# Mutations in a nanobody designed against a cyanobacterial nucleotidyl transferase domain

The target was a polymerase nucleotidyl transferase domain-containing protein from Cyanophyceae.

Target sequence, possibly one domain of the protein: MNINQLIQEKREEIIMIAAKHGASNLRIFGSVARGEADENSDLDLLIDYDSKKRSPWFPLRLIRELETLLGCKVDIVTEQGLKDRIKERVLQEAMRL

Starting nanobody, numbered sequentially like the target: QVQLVESGGGLVQPRGSLRLSCAASGFTFSLYILSWYRQAPGKEREMVSTIMKNGGITNYSDSVKGRFTISRDNAKNTVYLHMNSLKPEDTAVYYCNAYRRGDEPWGQGTQVTVSS

Co-folded model of the target and the binder:
């Protein structure tokens, strides 16, 4: 099963796990969003989060749970956490989960 | 070889301050989430604080929130824990941890003792 098929199959679970940790508005970017992913590719997620409602140890526990669910590396960033020079490219390619 | 080396521990009076440092080598530091854990005698190791790869998100356990500050300097491959208003219950061995899927190196720890 390729990473795109796995993400679609697990979509509701990914959203539910993210919400448990205070994350919302999940968007995929990087190689998965560009259609260039293979079985070794990371899942790059752009998110919003509510600092008042996030779980303890955010984002480490969120990342670990998603990696366990998906069996691949997961990287999580916020829009403010993006470096200026790549921000436009990331926002342009980002796809809502 | 992958190493995390903690320093800055010691004996301190209540309400005192310490700054712990953890110097990293042998891996690409900027790609890892950094955390501090501690373990008191007879207790389970507990997470104290964690910091994102680029320093944007930090978290603290309830027992240290407002008193401890985590920071990182990716240029120096070092993560810090600035501890203020220390209490006897903060006495523990403090461990540095780095996390990336498939790789989670640990330091050997540094002792912090707050006199009672």
């Amino acid at each position: 099963m390729n990473i795109n098929q796995l993400i679609q199959e697990k979509r509701e679970e990914i959203i539910m796990i993210a919400a448990k940790h205070g994350a919302s508005n999940l968007r995929i970017f990087g190689s998965v969003a560009r259609g260039e992913a293979d079985e070794n590719s990371d899942l790059d997620l752009l998110i919003d989060y509510d600092s008042k409602k996030r779980s303890p140890w955010f984002p480490l526990r969120l990342i670990r749970e998603l990696e366990t669910l998906l069996g691949c590396k997961v990287d999580i960033v916020t829009e403010q956490g993006l470096k200026d020079r790549i921000k436009e490219r990331v926002l342009q390619e980002a796809m809502r989960l | 070889q992958v190493q995390l080396v903690e320093s800055g521990g010691g004996l301190v009076q209540p309400r005192g301050s310490l700054r712990l440092s953890c110097a990293a080598s042998g891996f690409t530091f900027s790609l890892y989430i950094l955390s501090w854990y501690r373990q008191a005698p007879g207790k389970e190791r507990e997470m104290v604080s964690t910091i994102m790869k680029n320093g944007g998100i930090t978290n603290y356990s309830d027992s240290v929130k407002g008193r401890f500050t985590i920071s990182r300097d990716n240029a120096k491959n070092t993560v810090y824990l600035h501890m203020n208003s220390l209490k006897p219950e903060d006495t523990a061995v403090y461990y540095c941890n780095a996390y990336r899927r498939g790789d989670e190196p640990w330091g050997q720890g540094t002792q912090v003792t707050v006199s009672s």

All structures and binding changes described here were predicted by computation, and none was confirmed by measurement.

## R101→V

The binder's R101, in CDR3, lay against target E67, G71, C72 and K73 and hydrogen-bonded to the G71 backbone. Against the baseline, at this point the starting nanobody, R101→V likely lost on binding. The mutant could not be placed on the target with confidence, so any explanation is tentative, but valine has neither arginine's reach nor its hydrogen-bond donors.

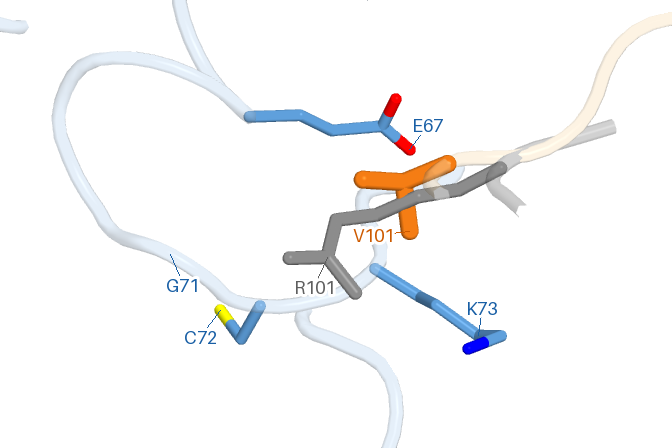
R101→V near target E67, G71, C72 and K73, with the old side chain in gray, the new one in orange and target residues in blue. Here and below, any dashes link polar atoms that lie close in one sampled model; the description keeps to bonds found in a majority of the models.

## R101→E

Glutamate reversed the charge of the same arginine, beside target E67 and K73. Predicted binding was weakened relative to the baseline. Again no reliable pose emerged. A carboxylate cannot donate a hydrogen bond to the target backbone and might be repelled by E67. Arginine was kept.

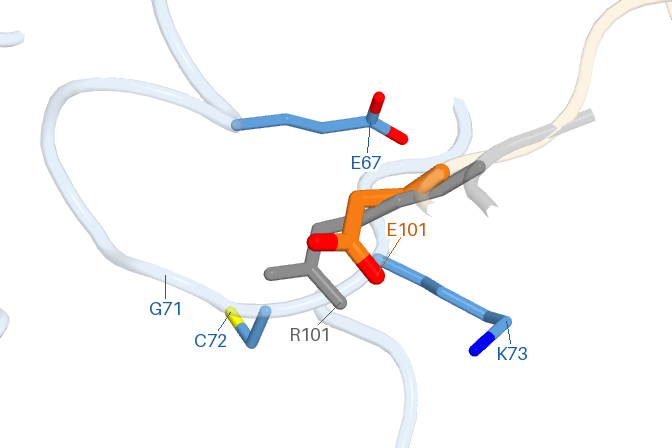
R101→E with target E67, G71, C72 and K73.

## Y99→N

Y99 of CDR3 rested on the target's helical L60 and R64 and hydrogen-bonded to E67. In predicted binding, Y99→N was neither a gain nor a loss, and it was not adopted. Asparagine touched only L60, and the nanobody shifted. Binder I33 and M52 gained contact with target P59 and F58, respectively, and binder N59 exchanged its hydrogen bond to the F58 backbone for one to Y49. Binder R101 lost its bond to G71, while R100 moved away from the like-charged target K73. These adjustments may have offset the loss of the ring.

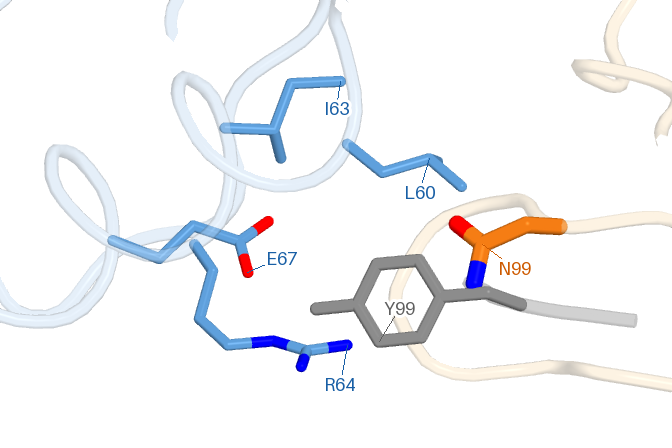
Y99→N with target L60, I63, R64 and E67.

## K53→Q

K53, in CDR2, packed against D75 on a target strand and formed a salt bridge with it. With K53→Q in place, the nanobody was predicted to bind far better, and this mutant became the baseline.

Glutamine hydrogen-bonded to the backbone of target I76, and the pose changed. Binder R100 left the vicinity of target K73 and took over the salt bridge to D75, N54 bonded to the target's Q80 backbone, and I33 reached target P59. Binder R101 gave up its G71 bond and C72 contact. Removing the lysine probably freed D75 for R100, relieving a repulsion while preserving a charge pair.

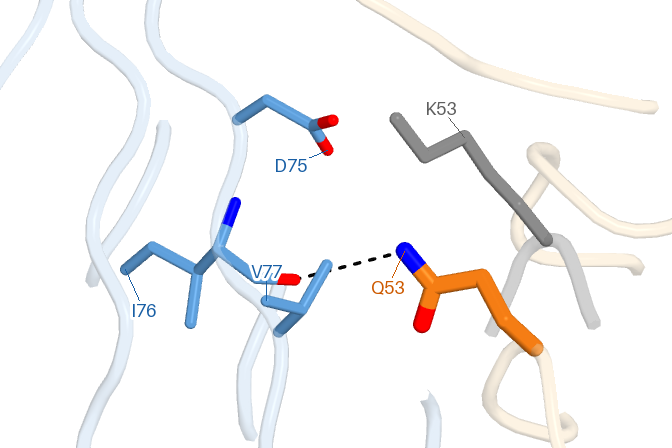
K53→Q with target D75, I76 and V77.

## G56→E

G56 of CDR2 only grazed target Y49. The G56→E mutant outperformed the baseline in predicted binding and replaced it. Glutamate hydrogen-bonded to target T78 and lay against Q80, while binder N59 gained a hydrogen bond to target R54. The new side chain apparently reached polar groups that glycine had left unused.

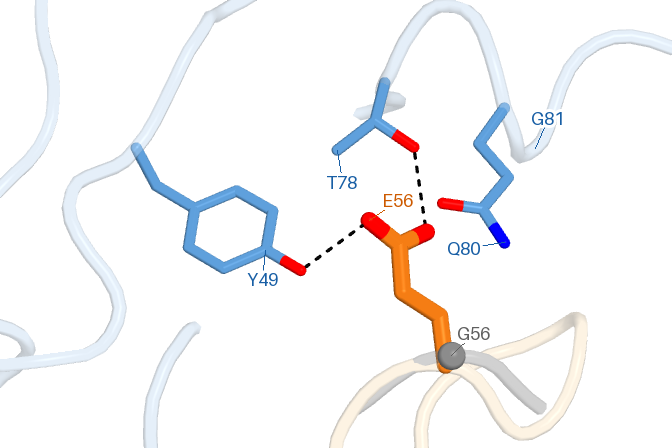
G56→E with target Y49, T78, Q80 and G81.

## L34→M/T50→S

L34, in CDR1, had no persistent contact with the target, whereas T50, in CDR2, touched target W57 and L60. Applied to the baseline, L34→M/T50→S favored binding in the prediction, and both mutations were carried forward. M34 likewise stayed off the target, and S50 retained only the W57 contact. These contacts do not explain the gain, and neither mutation was examined alone, so the credit cannot be assigned.

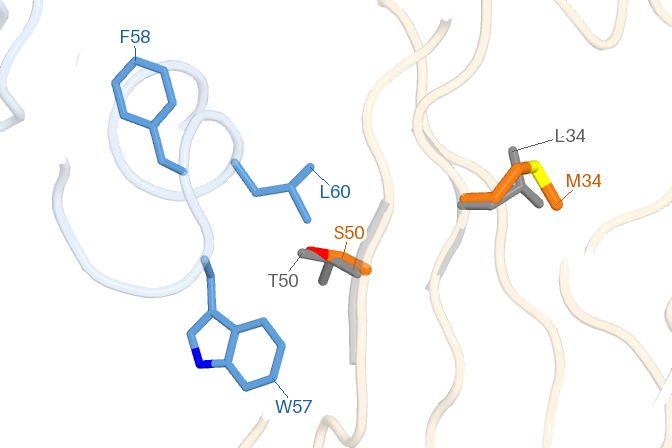
L34→M/T50→S with target W57, F58 and L60.

## E56→G

In the updated baseline, binder E56 hydrogen-bonded to target Y49 and T78 and packed against both, as well as Q80. Against that baseline, reversion to glycine likely lost on binding. G56 made no lasting contact, which supported the inference that the glutamate side chain itself contributed. E56 was retained.

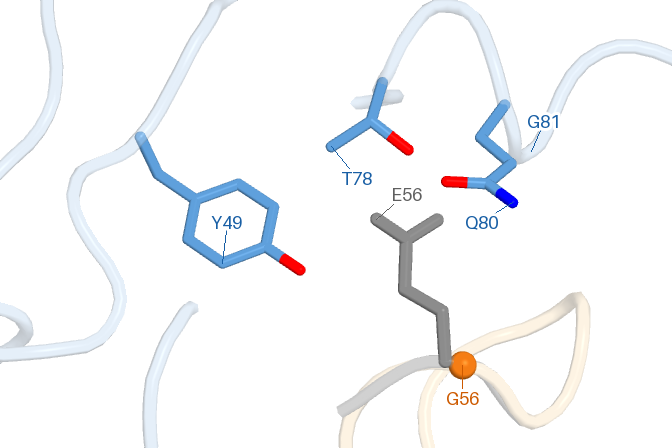
E56→G with target Y49, T78, Q80 and G81.

## R100→N

R100 of CDR3 formed the salt bridge to target D75. With asparagine there, computed binding was weakened. The shorter, neutral side chain scarcely reached D75, and binder Q53 lost its hydrogen bond to the target's I76 backbone. The cost may therefore have extended from CDR3 to CDR2.

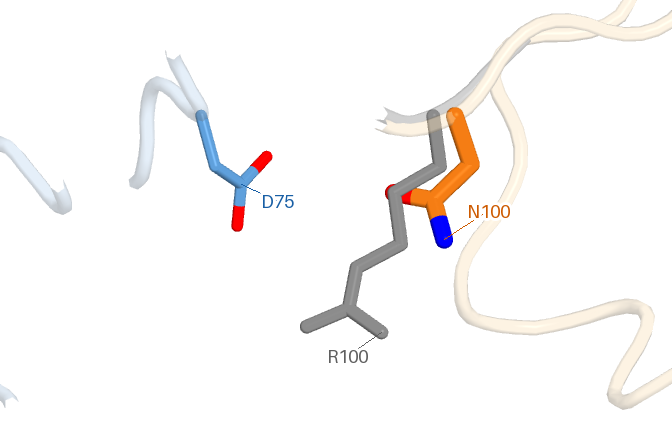
R100→N with target D75.

## R100→K

Lysine offered a different positive group in place of the arginine paired with target D75. In terms of predicted binding, R100→K was a step backward from the baseline. Yet the salt bridge survived, and binder Y99 gained contact with target I63. The contacts leave the loss unexplained, although they suggest that positive charge alone was insufficient.

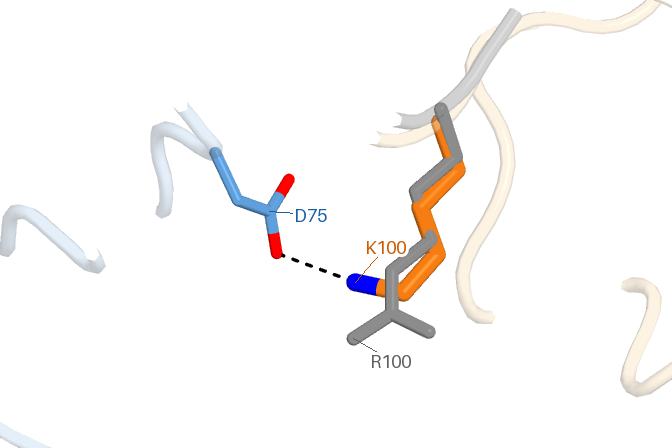
R100→K with target D75.

## T58→Q

T58, in CDR2, made a backbone hydrogen bond with target R54. With T58→Q in place, the nanobody was expected to bind about the same, and the baseline stood. Glutamine only brushed R54, so neither the bond nor the threonine side chain appeared essential.

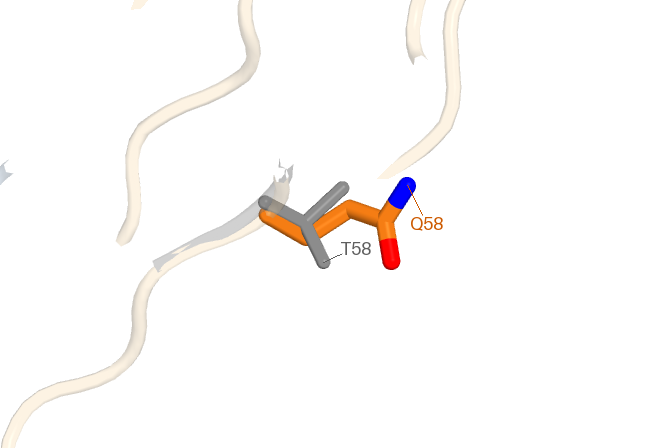
T58→Q, with no target residue near enough to be drawn.

## R100→H

Histidine placed a mostly neutral ring where binder R100 had paired with target D75. The mutant matched the baseline in predicted binding and was not adopted. H100 packed against D75 without a salt bridge. Since lysine had kept the bridge and fared worse, the flat shape shared by imidazole and guanidinium may have mattered more than charge.

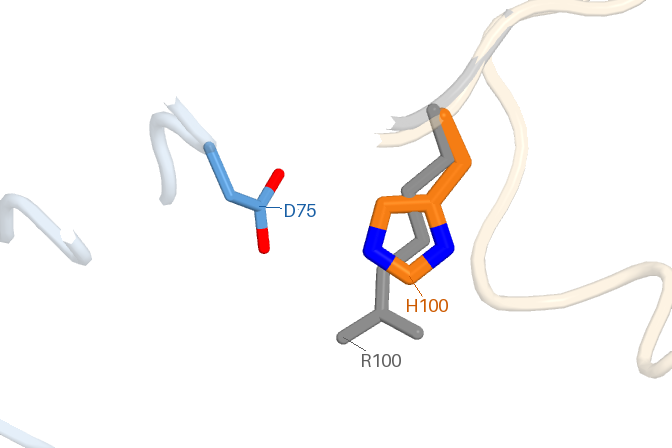
R100→H with target D75.

## N59→I

N59 of CDR2 engaged a target loop, hydrogen-bonding to R54 and the F58 backbone while resting on W57. Applied to the baseline, N59→I was predicted to disfavor binding strongly. Isoleucine touched target P56 and F58 but made neither hydrogen bond. Binder S50 also lost target W57, and E56 lost both its bond and its packing with Y49. A nonpolar side chain probably left the loop's polar groups unsatisfied and disturbed neighboring contacts.

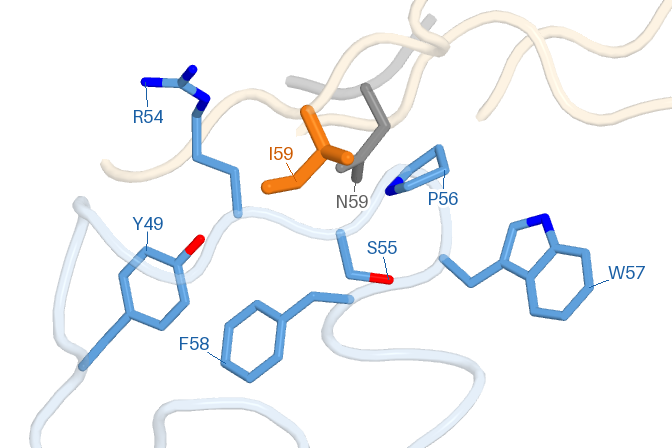
N59→I with target Y49, R54, S55, P56, W57 and F58.

## M52→Y

M52, in CDR2, lay against target P59 and V77. Against the baseline, M52→Y likely tied on binding, and methionine stayed. Tyrosine packed on P59 and T78 and hydrogen-bonded to the backbone at I76 and T78, while binder N59 gained a bond to the target's W57 backbone. However, binder Q53 lost its bond to I76, N54 lost contact with G81, and R101 with D75. The ring seemed to trade existing interactions for others of similar value.

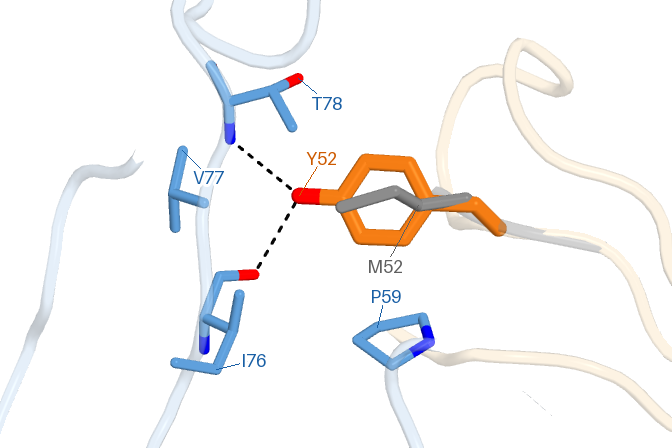
M52→Y with target P59, I76, V77 and T78.

## I57→L

I57 of CDR2 packed against the target's loop residues Y49, R54 and F58. Its isomer leucine weakened predicted binding relative to the baseline. The same partners remained in contact, so they do not account for the result. Isoleucine's β-branched shape may have fitted more closely or better supported the CDR2 conformation.

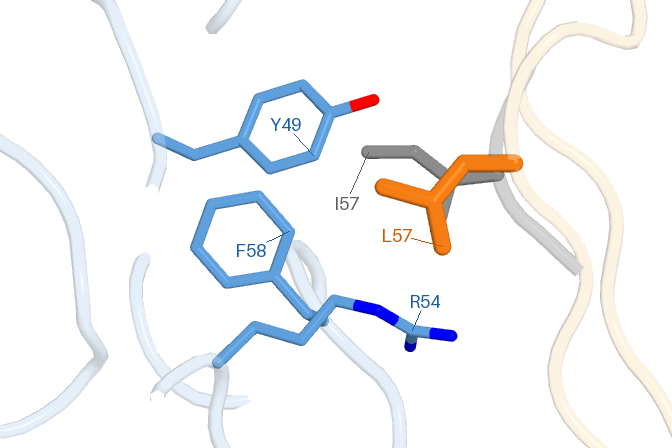
I57→L with target Y49, R54 and F58.

## N59→L

Leucine, close to asparagine in shape, replaced the binder residue that bonded to target R54 and the F58 backbone and touched W57. In predicted binding, N59→L was a large step backward. It packed on W57 and F58 without either hydrogen bond. Binder E56 lost its interactions with target Y49 and its packing on T78, although Y99 gained contact with I63. Taken with the isoleucine mutant, this pointed to a need for the polar amide.

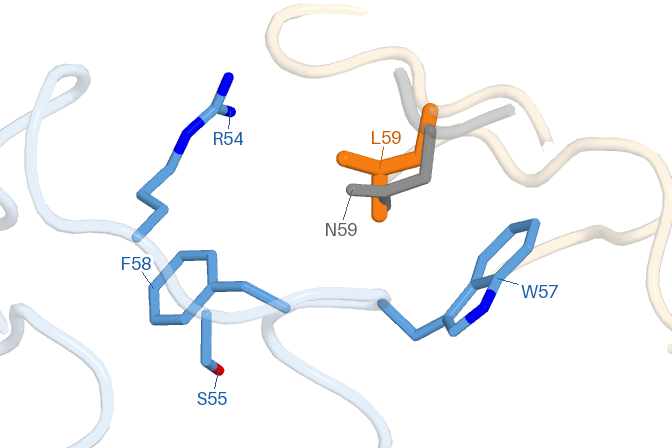
N59→L with target R54, S55, W57 and F58.

## N54→R

The binder's N54, in CDR2, hydrogen-bonded to the backbone of target Q80 and touched G81, both helical residues. With N54→R in place, the nanobody plausibly bound about the same according to the prediction, and the mutation was not kept. Arginine lay along G81 and L82 without the hydrogen bond, while binder E56 lost its Y49 interactions and its packing on T78. The added contact with L82 may have compensated.

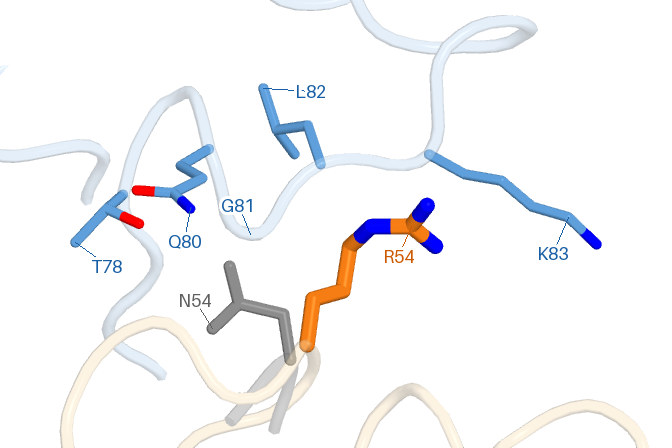
Binder N54→R with target T78, Q80, G81, L82 and K83.

## R100→Q/E104→D

In CDR3, R100 and E104 formed salt bridges with target D75 and R64, respectively. The double mutant underperformed the baseline in computed binding. Q100 hardly touched D75, and the shorter D104 had no stable target contact, though binder Y99 gained one with I63. Poorer reach at either position, or both, could explain the loss.

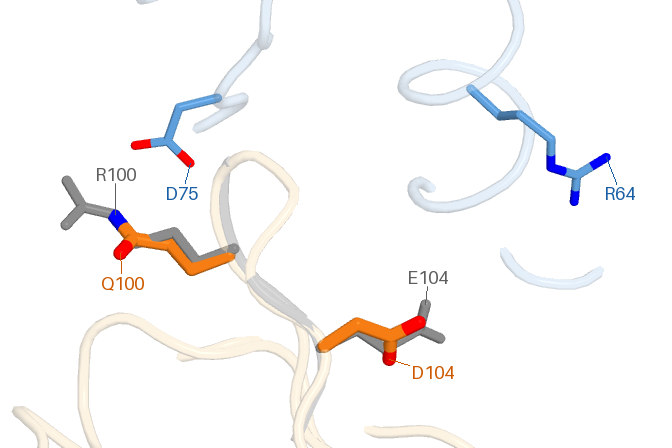
R100→Q/E104→D with target R64 and D75.

## Y99→I

Binder Y99 still lay on target L60 and R64 and hydrogen-bonded to E67. Applied to the baseline, Y99→I was predicted to disfavor binding. Isoleucine retained only the L60 contact. Asparagine had lost the same interactions at no evident cost, but in an earlier baseline and with a shift in pose. No such compensation appeared here, which may explain the difference.

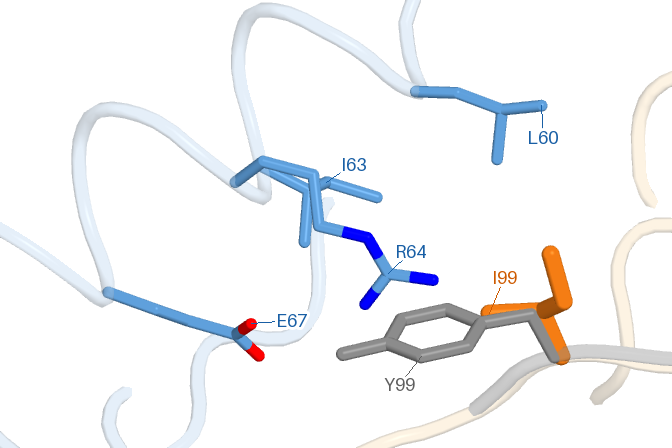
Y99→I with target L60, I63, R64 and E67.

## The resulting nanobody

The best design carried L34→M/T50→S/K53→Q/G56→E. It was predicted to bind far better than the starting nanobody, and its interface was modelled with confidence.

Its sequence was: QVQLVESGGGLVQPRGSLRLSCAASGFTFSLYIMSWYRQAPGKEREMVSSIMQNGEITNYSDSVKGRFTISRDNAKNTVYLHMNSLKPEDTAVYYCNAYRRGDEPWGQGTQVTVSS

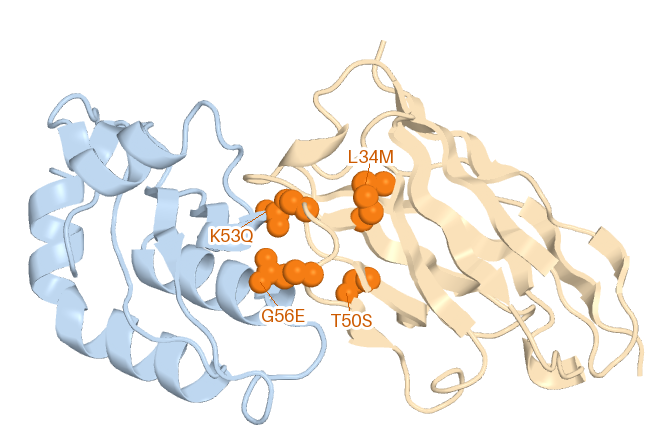
The whole complex, with the target in pale blue, the nanobody in pale orange and side chains that differ from the start as orange spheres.

## What the predictions favored

The predictions favored an interface carried largely by polar side chains in CDR2. Binder N59 supplied an amide for target R54 and the F58 backbone, Q53 a neutral partner for the I76 backbone, and E56 a hydrogen-bond acceptor long enough to reach Y49 and T78. Around them, β-branched I57 fitted against target Y49, R54 and F58, while binder I33, M47, S50, M52 and S61 covered the hydrophobic surface of W57, P59, L60 and V77. M34 and S50 were supported only as a pair.

In CDR3, the predictions favored arginine or histidine at position 100, facing target D75. They also favored arginine at 101, which was varied only in the starting pose and ultimately formed salt bridges with target D42 and D44. Binder Y99 and E104 engaged the helix bearing L60, R64 and E67, although the separate value of E104 was not established. Binder positions 52, 54 and 58 each tolerated a substitution without predicted gain.

The clearest choices to avoid were aliphatic side chains at binder position 59 and lysine at 53. Also disfavored were glycine at 56, leucine at 57, isoleucine at 99, asparagine or lysine at 100, and valine or glutamate at 101. Preserving a charge or a set of contacts was not enough to preserve predicted binding, which appeared to depend also on each side chain's shape and its effect on its neighbors.